Sequence edits in a nanobody modelled against an archaeal heavy metal transporter

The surface covered by the binder comprised two helical stretches and a loop of an archaeal heavy metal transporter, and it mixed aliphatic side chains with charged and polar ones. The target sequence may represent a single domain, and the binder was a 122-residue nanobody (VHH).

Target sequence: MSVLELSYICIKSFILLIRMVKIEIKTKGMHCTSCEILVKDSLMEAGVDKVEASYKSGIISVDFDENKISKEDIIKIIKLEGYEIE

Starting nanobody: QVQLQESGGGLVQAGGSLRLSCAASGNFLIILESGWYRQAPGKEREFVASIQRRGGANYADSVKGRFTISRDNAKNTVYLQMNSLKPEDTAVYYCAVEVIERGSDNDLTYYWGQGTQVTVSS

Computed backbone of the complex, before any changes:
């Protein structure tokens, strides 16, 4: 195994680690701070890195690693909590 | 696929206690409902206890006040604390979970463990 091959593997691993993504999802149906807590808990349980949720704006902001969880799975969890995606 | 690993079974004298654990691993997003069932030799499998995602618990009448179900969502593990055990609690105890799997599949899926033997001697 060459030094170039080991360096290439390390570089690919580092690149994968910087694939953190932030998205904002506008929703309907969030009416209280308890709703914020529940949806935050569900997203953290599924493996996202950070969640901010506001029932007043209806916006859920999610930081996540695309290698661990997809945007589609995040939307699935939000719908599980009973919210509509705008 | 989801795999369930039960543990904590064994032999105990009447009046004793055991704590069963069921750890879930695999390709799931969320565990919705988890439960314990048991089957004694020559009998039908029967409900023991269940716990909903948000902490609501149900118990069979025969175990109320003696058994407590709980879950640790961070560890994807459900527990059954069994106190004041009686010989009639002797059975194979099965864990079951209702999950939402990762990906585009929206169907609810149920998985069962292989079971753990609980034997209560008089």
């Amino acid at each position: 195994m060459s030094v170039l091959e080991l360096s290439y593997i390390c570089i690919k691993s580092f690149i994968l680690l910087i694939r953190m993504v932030k998205i904002e999802i506008k929703t309907k149906g969030m009416h209280c701070t308890s709703c914020e807590i529940l949806v935050k808990d569900s997203l953290m349980e599924a493996g996202v890195d950070k969640v901010e949720a506001s029932y007043k704006s209806g916006i859920i902001s999610v930081d996540f690693d695309e290698n661990k969880i997809s945007k589609e799975d995040i939307i699935k969890i939000i719908k599980l909590e009973g919210y509509e995606i705008e | 696929q989801v795999q369930l690993q039960e543990s904590g079974g064994g032999l105990v004298q009447a009046g004793g206690s055991l704590r069963l654990s069921c750890a879930a691993s695999g390709n799931f997003l969320i565990i919705l409902e988890s439960g314990w069932y048991r089957q004694a030799p020559g009998k039908e499998r029967e409900f023991v206890a269940s716990i909903q995602r948000r902490g609501g618990a149900n118990y069979a009448d025969s175990v109320k006040g003696r058994f407590t179900i709980s879950r640790d969502n961070a560890k994807n593990t459900v527990y059954l604390q069994m106190n004041s055990l009686k010989p009639e609690d002797t059975a194979v105890y099965y864990c079951a979970v209702e999950v939402i799997e990762r990906g585009s599949d929206n169907d609810l899926t149920y998985y069962w463990g292989q079971g753990t033997q609980v034997t209560v001697s008089s």

All complexes were computed, and every effect on binding was inferred from those models rather than measured. Each mutant was made from and compared with the parent sequence, meaning the best design up to that point. Residues were numbered sequentially along each chain, without an antibody numbering scheme. Edited residues always belonged to the binder, and their contact partners to the target.

Mutant 1. Leu32 in CDR1 was changed to Lys, and Gly103 in CDR3 to Phe. Neither had assignable contacts, because the starting design could not be placed reliably on the target. The pair was predicted to improve binding and became the parent sequence. Lys32 lay against target Leu80, while Phe103 covered the loop from Asn67 to Ser70 and hydrogen-bonded to Asp73 through its backbone. The ring plausibly supplied packing surface that glycine lacked, although the two edits shared the credit.

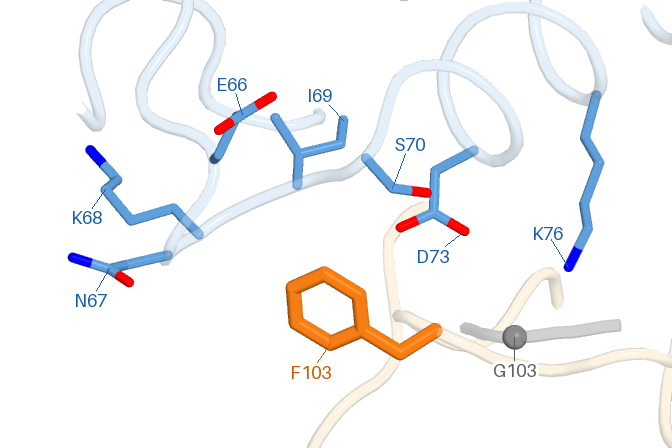
Gly103 to Phe is shown beside target Glu66 to Ser70, Asp73 and Lys76, with the old side chain gray, the new one orange and target residues blue, as in all close-ups. Throughout, dashed lines are the polar contacts of just the one model drawn; the text counts only contacts that most of the models share.

Mutant 2. Gln52 to Lys in CDR2 was combined with Ser104 to Gly in CDR3. Gln52 had no consistent partner, whereas the Ser104 backbone hydrogen-bonded to target Lys76. Predicted binding weakened sharply, and no reliable placement emerged. Glycine may have loosened CDR3, but the added charge at position 52 could equally have been responsible.

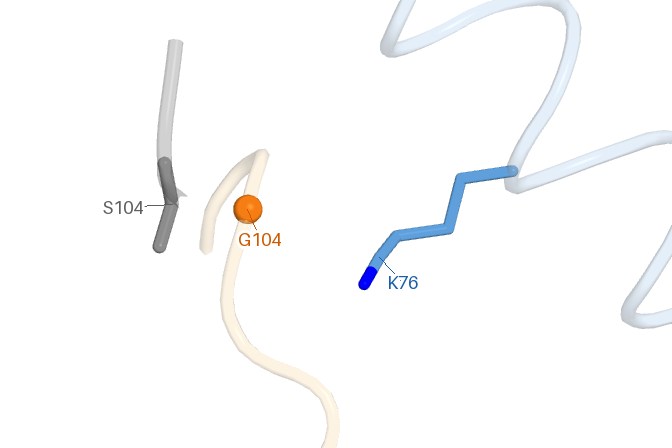
Ser104 to Gly is shown with target Lys76.

Mutant 3. The edit was Ile100 to Leu, at a CDR3 position resting on target Lys76, Ile77 and Leu80. It was predicted to strengthen binding and was carried forward. Leucine kept the same partners, while binder Leu29 gained contact with Ile77 and the Glu101 backbone bonded to Lys76. Moving the side-chain branch away from the backbone may have let the neighboring residues settle closer to the helix.

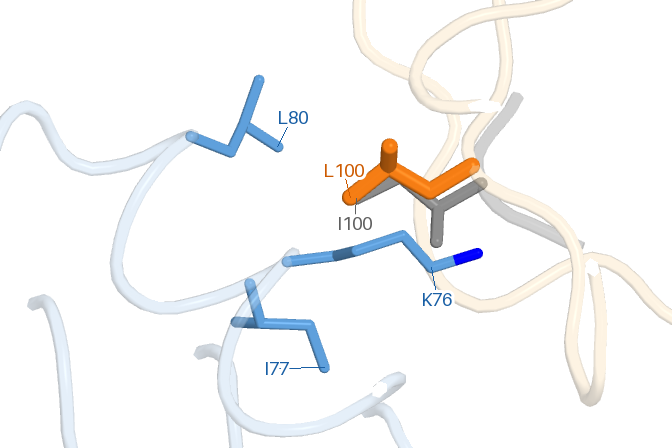
Ile100 to Leu is shown with target Lys76, Ile77 and Leu80.

Mutant 4. Leu100 to Phe was paired with Phe103 to Met. Leu100 had touched target Lys76, Ile77 and Leu80, and Phe103 the Asn67 to Ser70 loop and Asp73. Together the edits were predicted to impair binding severely. Phe100 retained only Leu80, Met103 no longer reached Ser70, and hydrogen bonds from binder Arg54 to Leu38 and Glu101 to Lys76 disappeared. Both replacements were hydrophobic, suggesting a mismatch of shape at one or both positions.

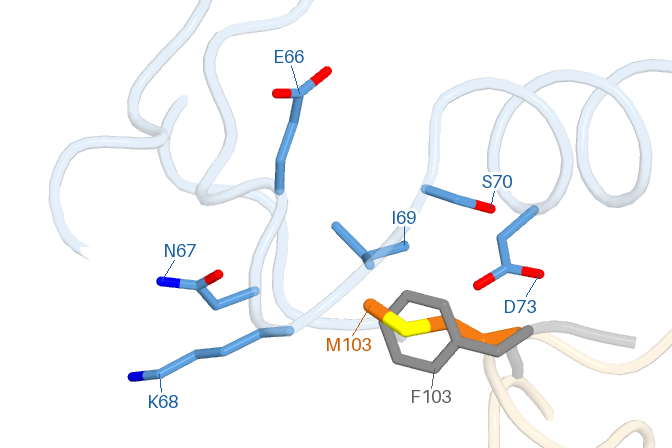
Phe103 to Met is shown with target Glu66 to Ser70 and Asp73.

Mutant 5. Leu100, seated on target Lys76, Ile77 and Leu80, was changed to Gln. A large loss of binding was predicted, and the binder's position became uncertain. A polar amide was probably a poor match for a patch formed by aliphatic side chains and the hydrocarbon stem of a lysine.

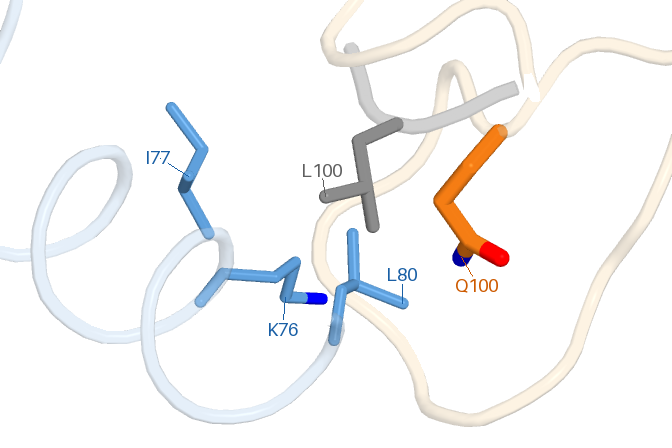
Leu100 to Gln is shown with target Lys76, Ile77 and Leu80.

Mutant 6. Arg53 to Gln altered a CDR2 residue that hydrogen-bonded to target Ser42 and formed a salt bridge with Glu45. This edit was predicted to weaken binding greatly, leaving no dependable model of the complex. Glutamine can donate hydrogen bonds, but it is shorter and neutral, so the lost reach and charge were likely causes.

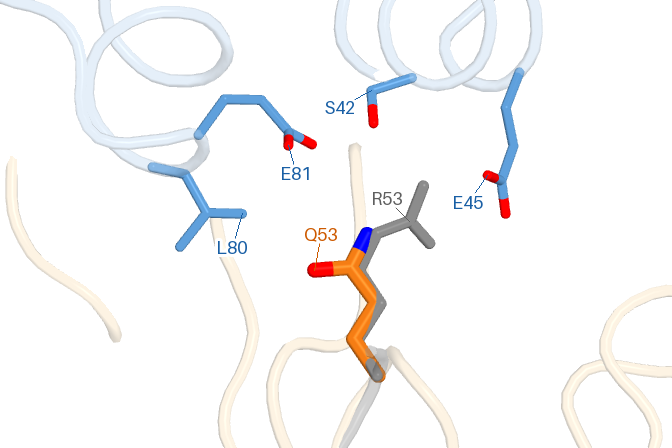
Arg53 to Gln, superimposed on the parent's pose, is shown with target Ser42, Glu45, Leu80 and Glu81.

Mutant 7. Asn106 in CDR3, whose backbone hydrogen-bonded to target Lys76, was changed to Asp. Predicted binding was essentially unchanged, and the parent sequence was retained. The backbone bond persisted, which may explain why a similarly sized side chain was tolerated. Binder Arg53 also gained a salt bridge with Glu81, without evident benefit.

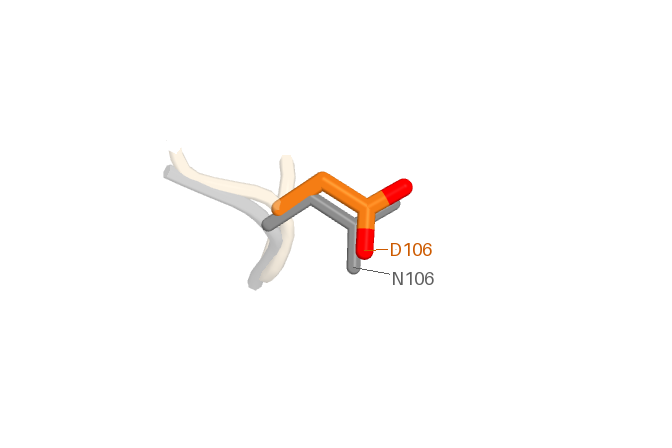
Asn106 to Asp is shown, with no target residue near enough to be drawn.

Mutant 8. Leu100 to Arg placed a charged residue where leucine had met target Lys76, Ile77 and Leu80. The edit was predicted to impair binding strongly, and the complex could not be modelled with confidence. A bulky cation on this largely nonpolar patch, close to the positive Lys76, was presumably unfavorable.

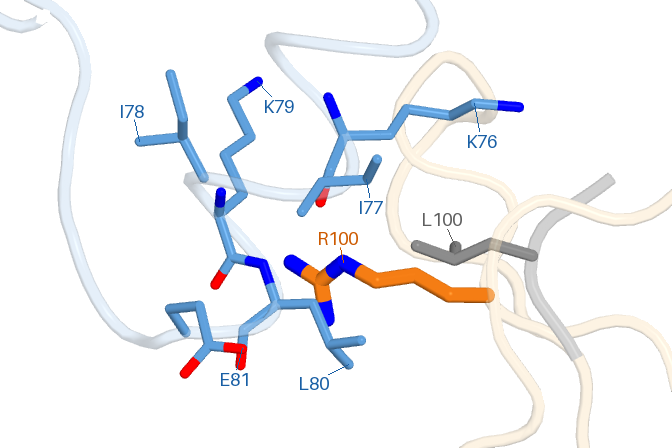
Leu100 to Arg, superimposed on the parent's pose, is shown with target Lys76 to Glu81.

Mutant 9. Leu29 to Ile in CDR1 accompanied Phe103 to Gly. Leu29 had lain against target Ile69, Asp73 and Ile77, while Phe103 had covered Asn67 to Ser70 and bonded to Asp73. Binding was predicted to be much weaker. Ile29 lost Ile69, and Gly103 kept only its backbone bond. Binder Leu100 also left Leu80, and hydrogen bonds from Arg102 to Ala46 and Asn106 to Lys76 were lost. Reduced packing around the target loop was a plausible cause, though neither edit was isolated.

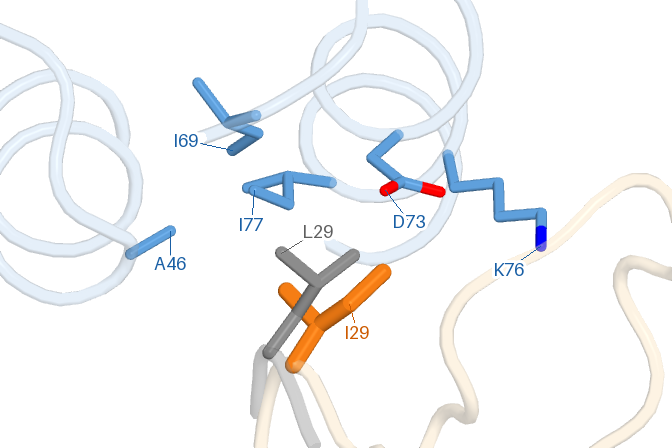
Leu29 to Ile is shown with target Ala46, Ile69, Asp73, Lys76 and Ile77.

Mutant 10. Lys32 was changed to Met and Arg54, in CDR2, to Tyr. Lys32 had touched target Leu80. Arg54 had rested on Leu38, hydrogen-bonded to its backbone and to Ser42, and formed a salt bridge with Glu81. The combination was predicted to weaken binding markedly. Met32 still met Leu80, and Tyr54 touched Leu38 and bonded to Ser42 and Glu81, but lacked the salt bridge and the bond to the Leu38 backbone. Binder Ile30 shifted from Leu80 to Ala46. Removing two positive charges near acidic Glu81 may have outweighed the surviving contacts.

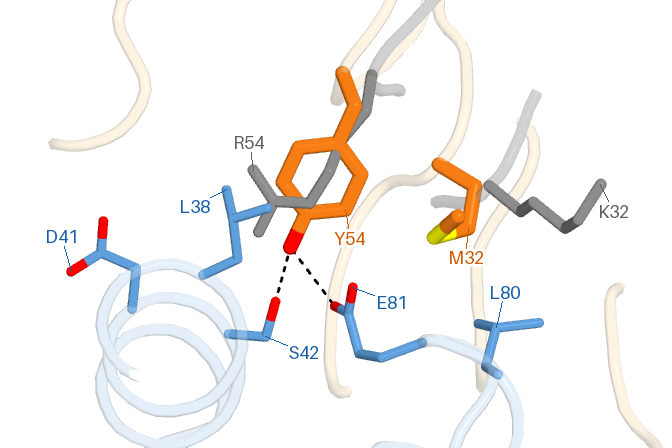
Arg54 to Tyr and Lys32 to Met are shown with target Leu38, Asp41, Ser42, Leu80 and Glu81.

Mutant 11. Arg54, which linked target Leu38, Ser42 and Glu81, was changed to Asn with no accompanying edit. The models predicted a severe impairment of binding. Asn54 had no stable partner, and binder Asn106 lost its bond to Lys76. Asparagine was probably too short to span the two helices, and a new salt bridge from binder Arg53 to Glu81 did not compensate.

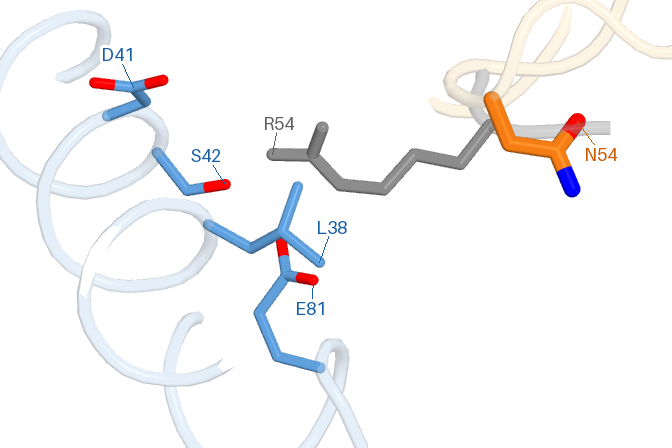
Arg54 to Asn is shown with target Leu38, Asp41, Ser42 and Glu81.

Mutant 12. Arg54 to Lys exchanged one cation for another at the position contacting target Leu38, Ser42 and Glu81. It was predicted to weaken binding, though less than asparagine had. Lys54 kept the Glu81 salt bridge but lost Leu38 and Ser42, while binder Arg53 added contacts with Ser42 and Glu81. Charge apparently provided part of arginine's contribution, with its broad, hydrogen-bonding guanidinium group providing more.

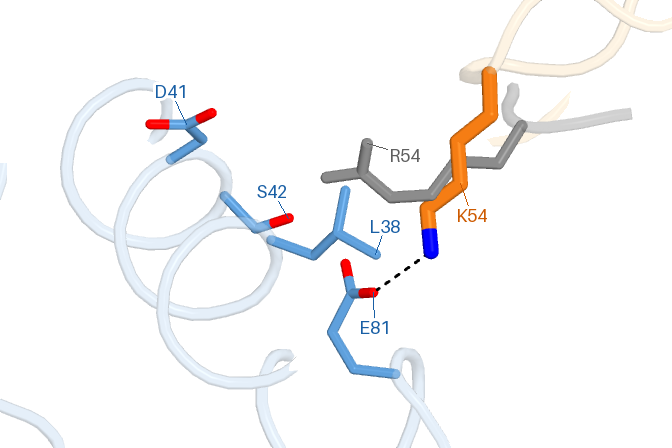
Arg54 to Lys is shown with target Leu38, Asp41, Ser42 and Glu81.

Mutant 13. Glu101 in CDR3, bonded through its backbone to target Lys76, was changed to Tyr. Predicted binding fell steeply, with no trustworthy placement of the binder. The contacts did not explain this, since tyrosine has the same backbone groups. An effect on loop conformation or charge remained possible.

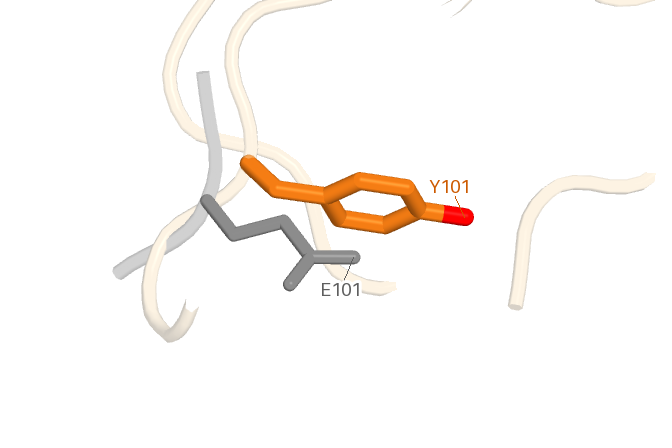
Glu101 to Tyr is shown, with no target residue within drawing range.

Mutant 14. Arg54 to Asp reversed the charge of the residue engaging target Leu38, Ser42 and Glu81. This mutant was predicted to bind far more weakly. Asp54 made no lasting contact, and the bond from binder Asn106 to Lys76 was lost. Aspartate probably shared asparagine's lack of reach and may also have been repelled by Asp41 and Glu81.

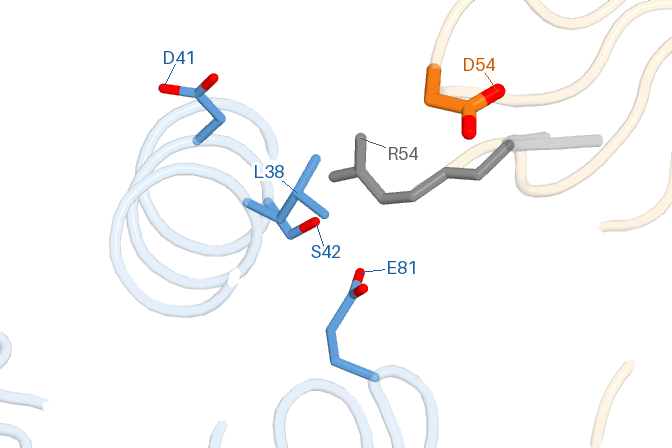
Arg54 to Asp is shown with target Leu38, Asp41, Ser42 and Glu81.

Mutant 15. Leu108, a CDR3 residue with no regular target contact, was changed to Ile. The edit was predicted to impair binding. Ile108 likewise had no partner, so the contacts offered no explanation, although branching next to the backbone might have altered the loop.

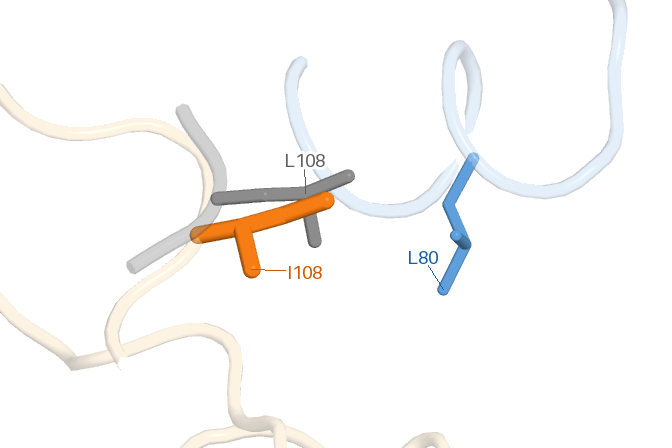
Leu108 to Ile is shown with target Leu80.

Mutant 16. Arg102 to Asn replaced a CDR3 side chain that hydrogen-bonded to the backbone of target Ala46 and Lys68. Binding was predicted to weaken drastically, and no well-defined complex was obtained. The much shorter asparagine probably could not bridge the helix and loop as arginine had.

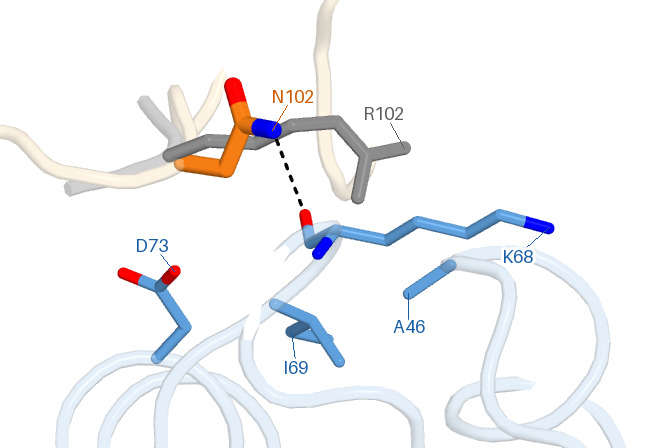
Arg102 to Asn is shown with target Ala46, Lys68, Ile69 and Asp73.

Mutant 17. Leu29, in contact with target Ile69, Asp73 and Ile77, was changed to Val. The prediction was a large impairment of binding. Valine retained those partners and binder Arg53 gained Glu81, but Leu100 lost Leu80 and Glu101 lost its bond to Lys76. A smaller residue branched near the backbone may have seated the binder differently, consistent with the mutant containing Ile29.

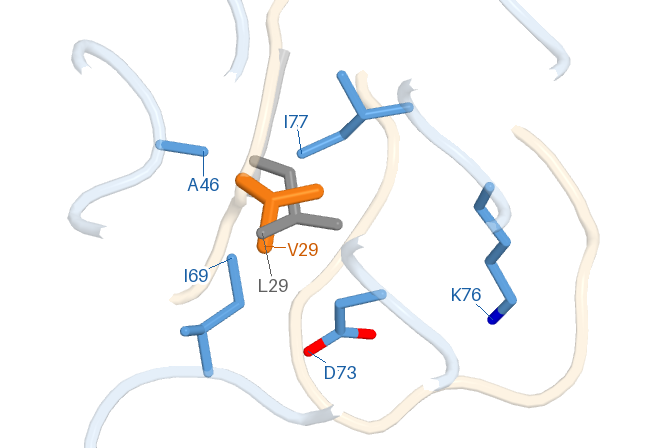
Leu29 to Val is shown with target Ala46, Ile69, Asp73, Lys76 and Ile77.

Mutant 18. Phe28, a CDR1 residue without a persistent target partner, was changed to Ile. This was predicted to improve binding, and the mutant became the parent sequence. Ile28 also stayed clear of the target, but binder Arg53 gained a salt bridge with Glu81 and Leu108 reached Leu80, while Leu100 lost Ile77. The effect was presumably indirect. The salt bridge alone was an unlikely explanation, having also appeared in mutants with unchanged or weaker predicted binding.

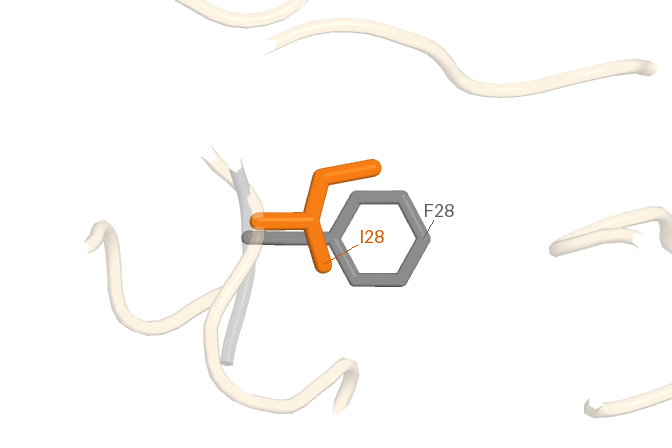
Phe28 to Ile is shown, with no target residue close enough to appear.

Mutant 19. Arg53 to Ala was combined with Leu108 to Val. Arg53 had bonded to target Ser42, Glu45 and Glu81, and Leu108 had touched Leu80. The pair was predicted to impair binding heavily. Neither smaller residue maintained a contact, and binder Leu100 and Glu101 lost Leu80 and Lys76, respectively. Both edits may have contributed, as each position had been sensitive to an earlier single change.

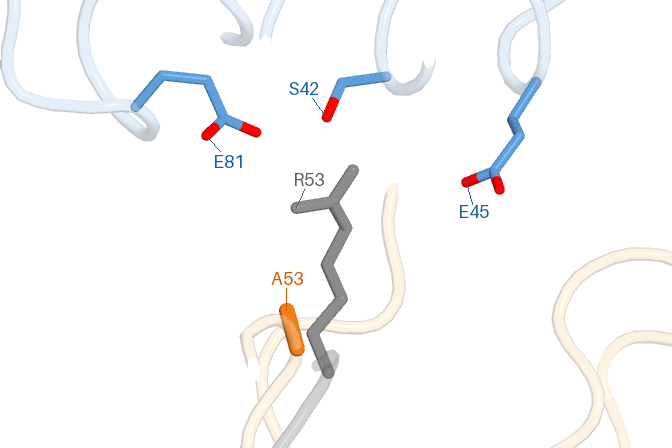
Arg53 to Ala is shown with target Ser42, Glu45 and Glu81.

The best design overall was mutant 18, carrying Phe28 to Ile, Leu32 to Lys, Ile100 to Leu and Gly103 to Phe. Its interface was modelled with confidence, and it was predicted to bind far better than the starting nanobody.

Final nanobody: QVQLQESGGGLVQAGGSLRLSCAASGNILIIKESGWYRQAPGKEREFVASIQRRGGANYADSVKGRFTISRDNAKNTVYLQMNSLKPEDTAVYYCAVEVLERFSDNDLTYYWGQGTQVTVSS

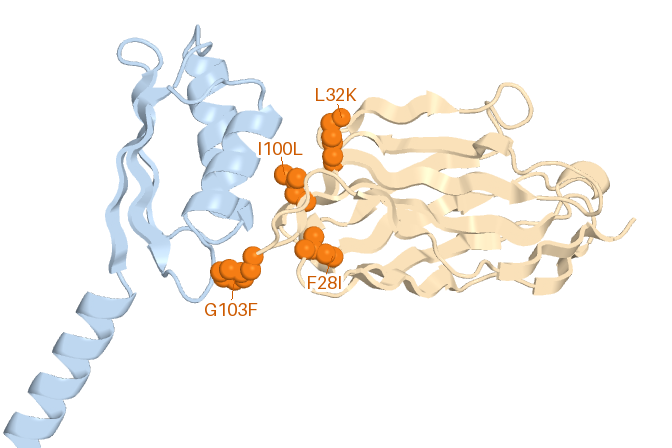
The whole final complex is shown with the target pale blue, the binder pale orange and the side chains that differ from the start as orange spheres.

The predictions favored aliphatic side chains of a particular shape against the target's Ile69, Ile77 and Leu80. Leucine was preferred at binder positions 29, 100 and 108, with Ile30 and Lys32 also covering Leu80. Phenylalanine at 103 suited the Lys68 to Ser70 loop, although it was only ever changed alongside another edit. Away from direct contact, isoleucine was favored over phenylalanine at 28.

The polar surface favored long hydrogen-bond donors: Arg53 for target Ser42, Glu45 and Glu81, Arg54 for Leu38, Ser42 and Glu81, and Arg102 for the backbone of Ala46 and Lys68. The CDR3 backbone bonded to Asp73 through position 103 and to Lys76 through 101, 104 and 106, where Asn106 and Asp106 were about equivalent. The predictions argued against shortening or neutralizing the arginines, placing polar or charged residues at 100, branching next to the backbone at 29, 100 or 108, and replacing Glu101 with tyrosine.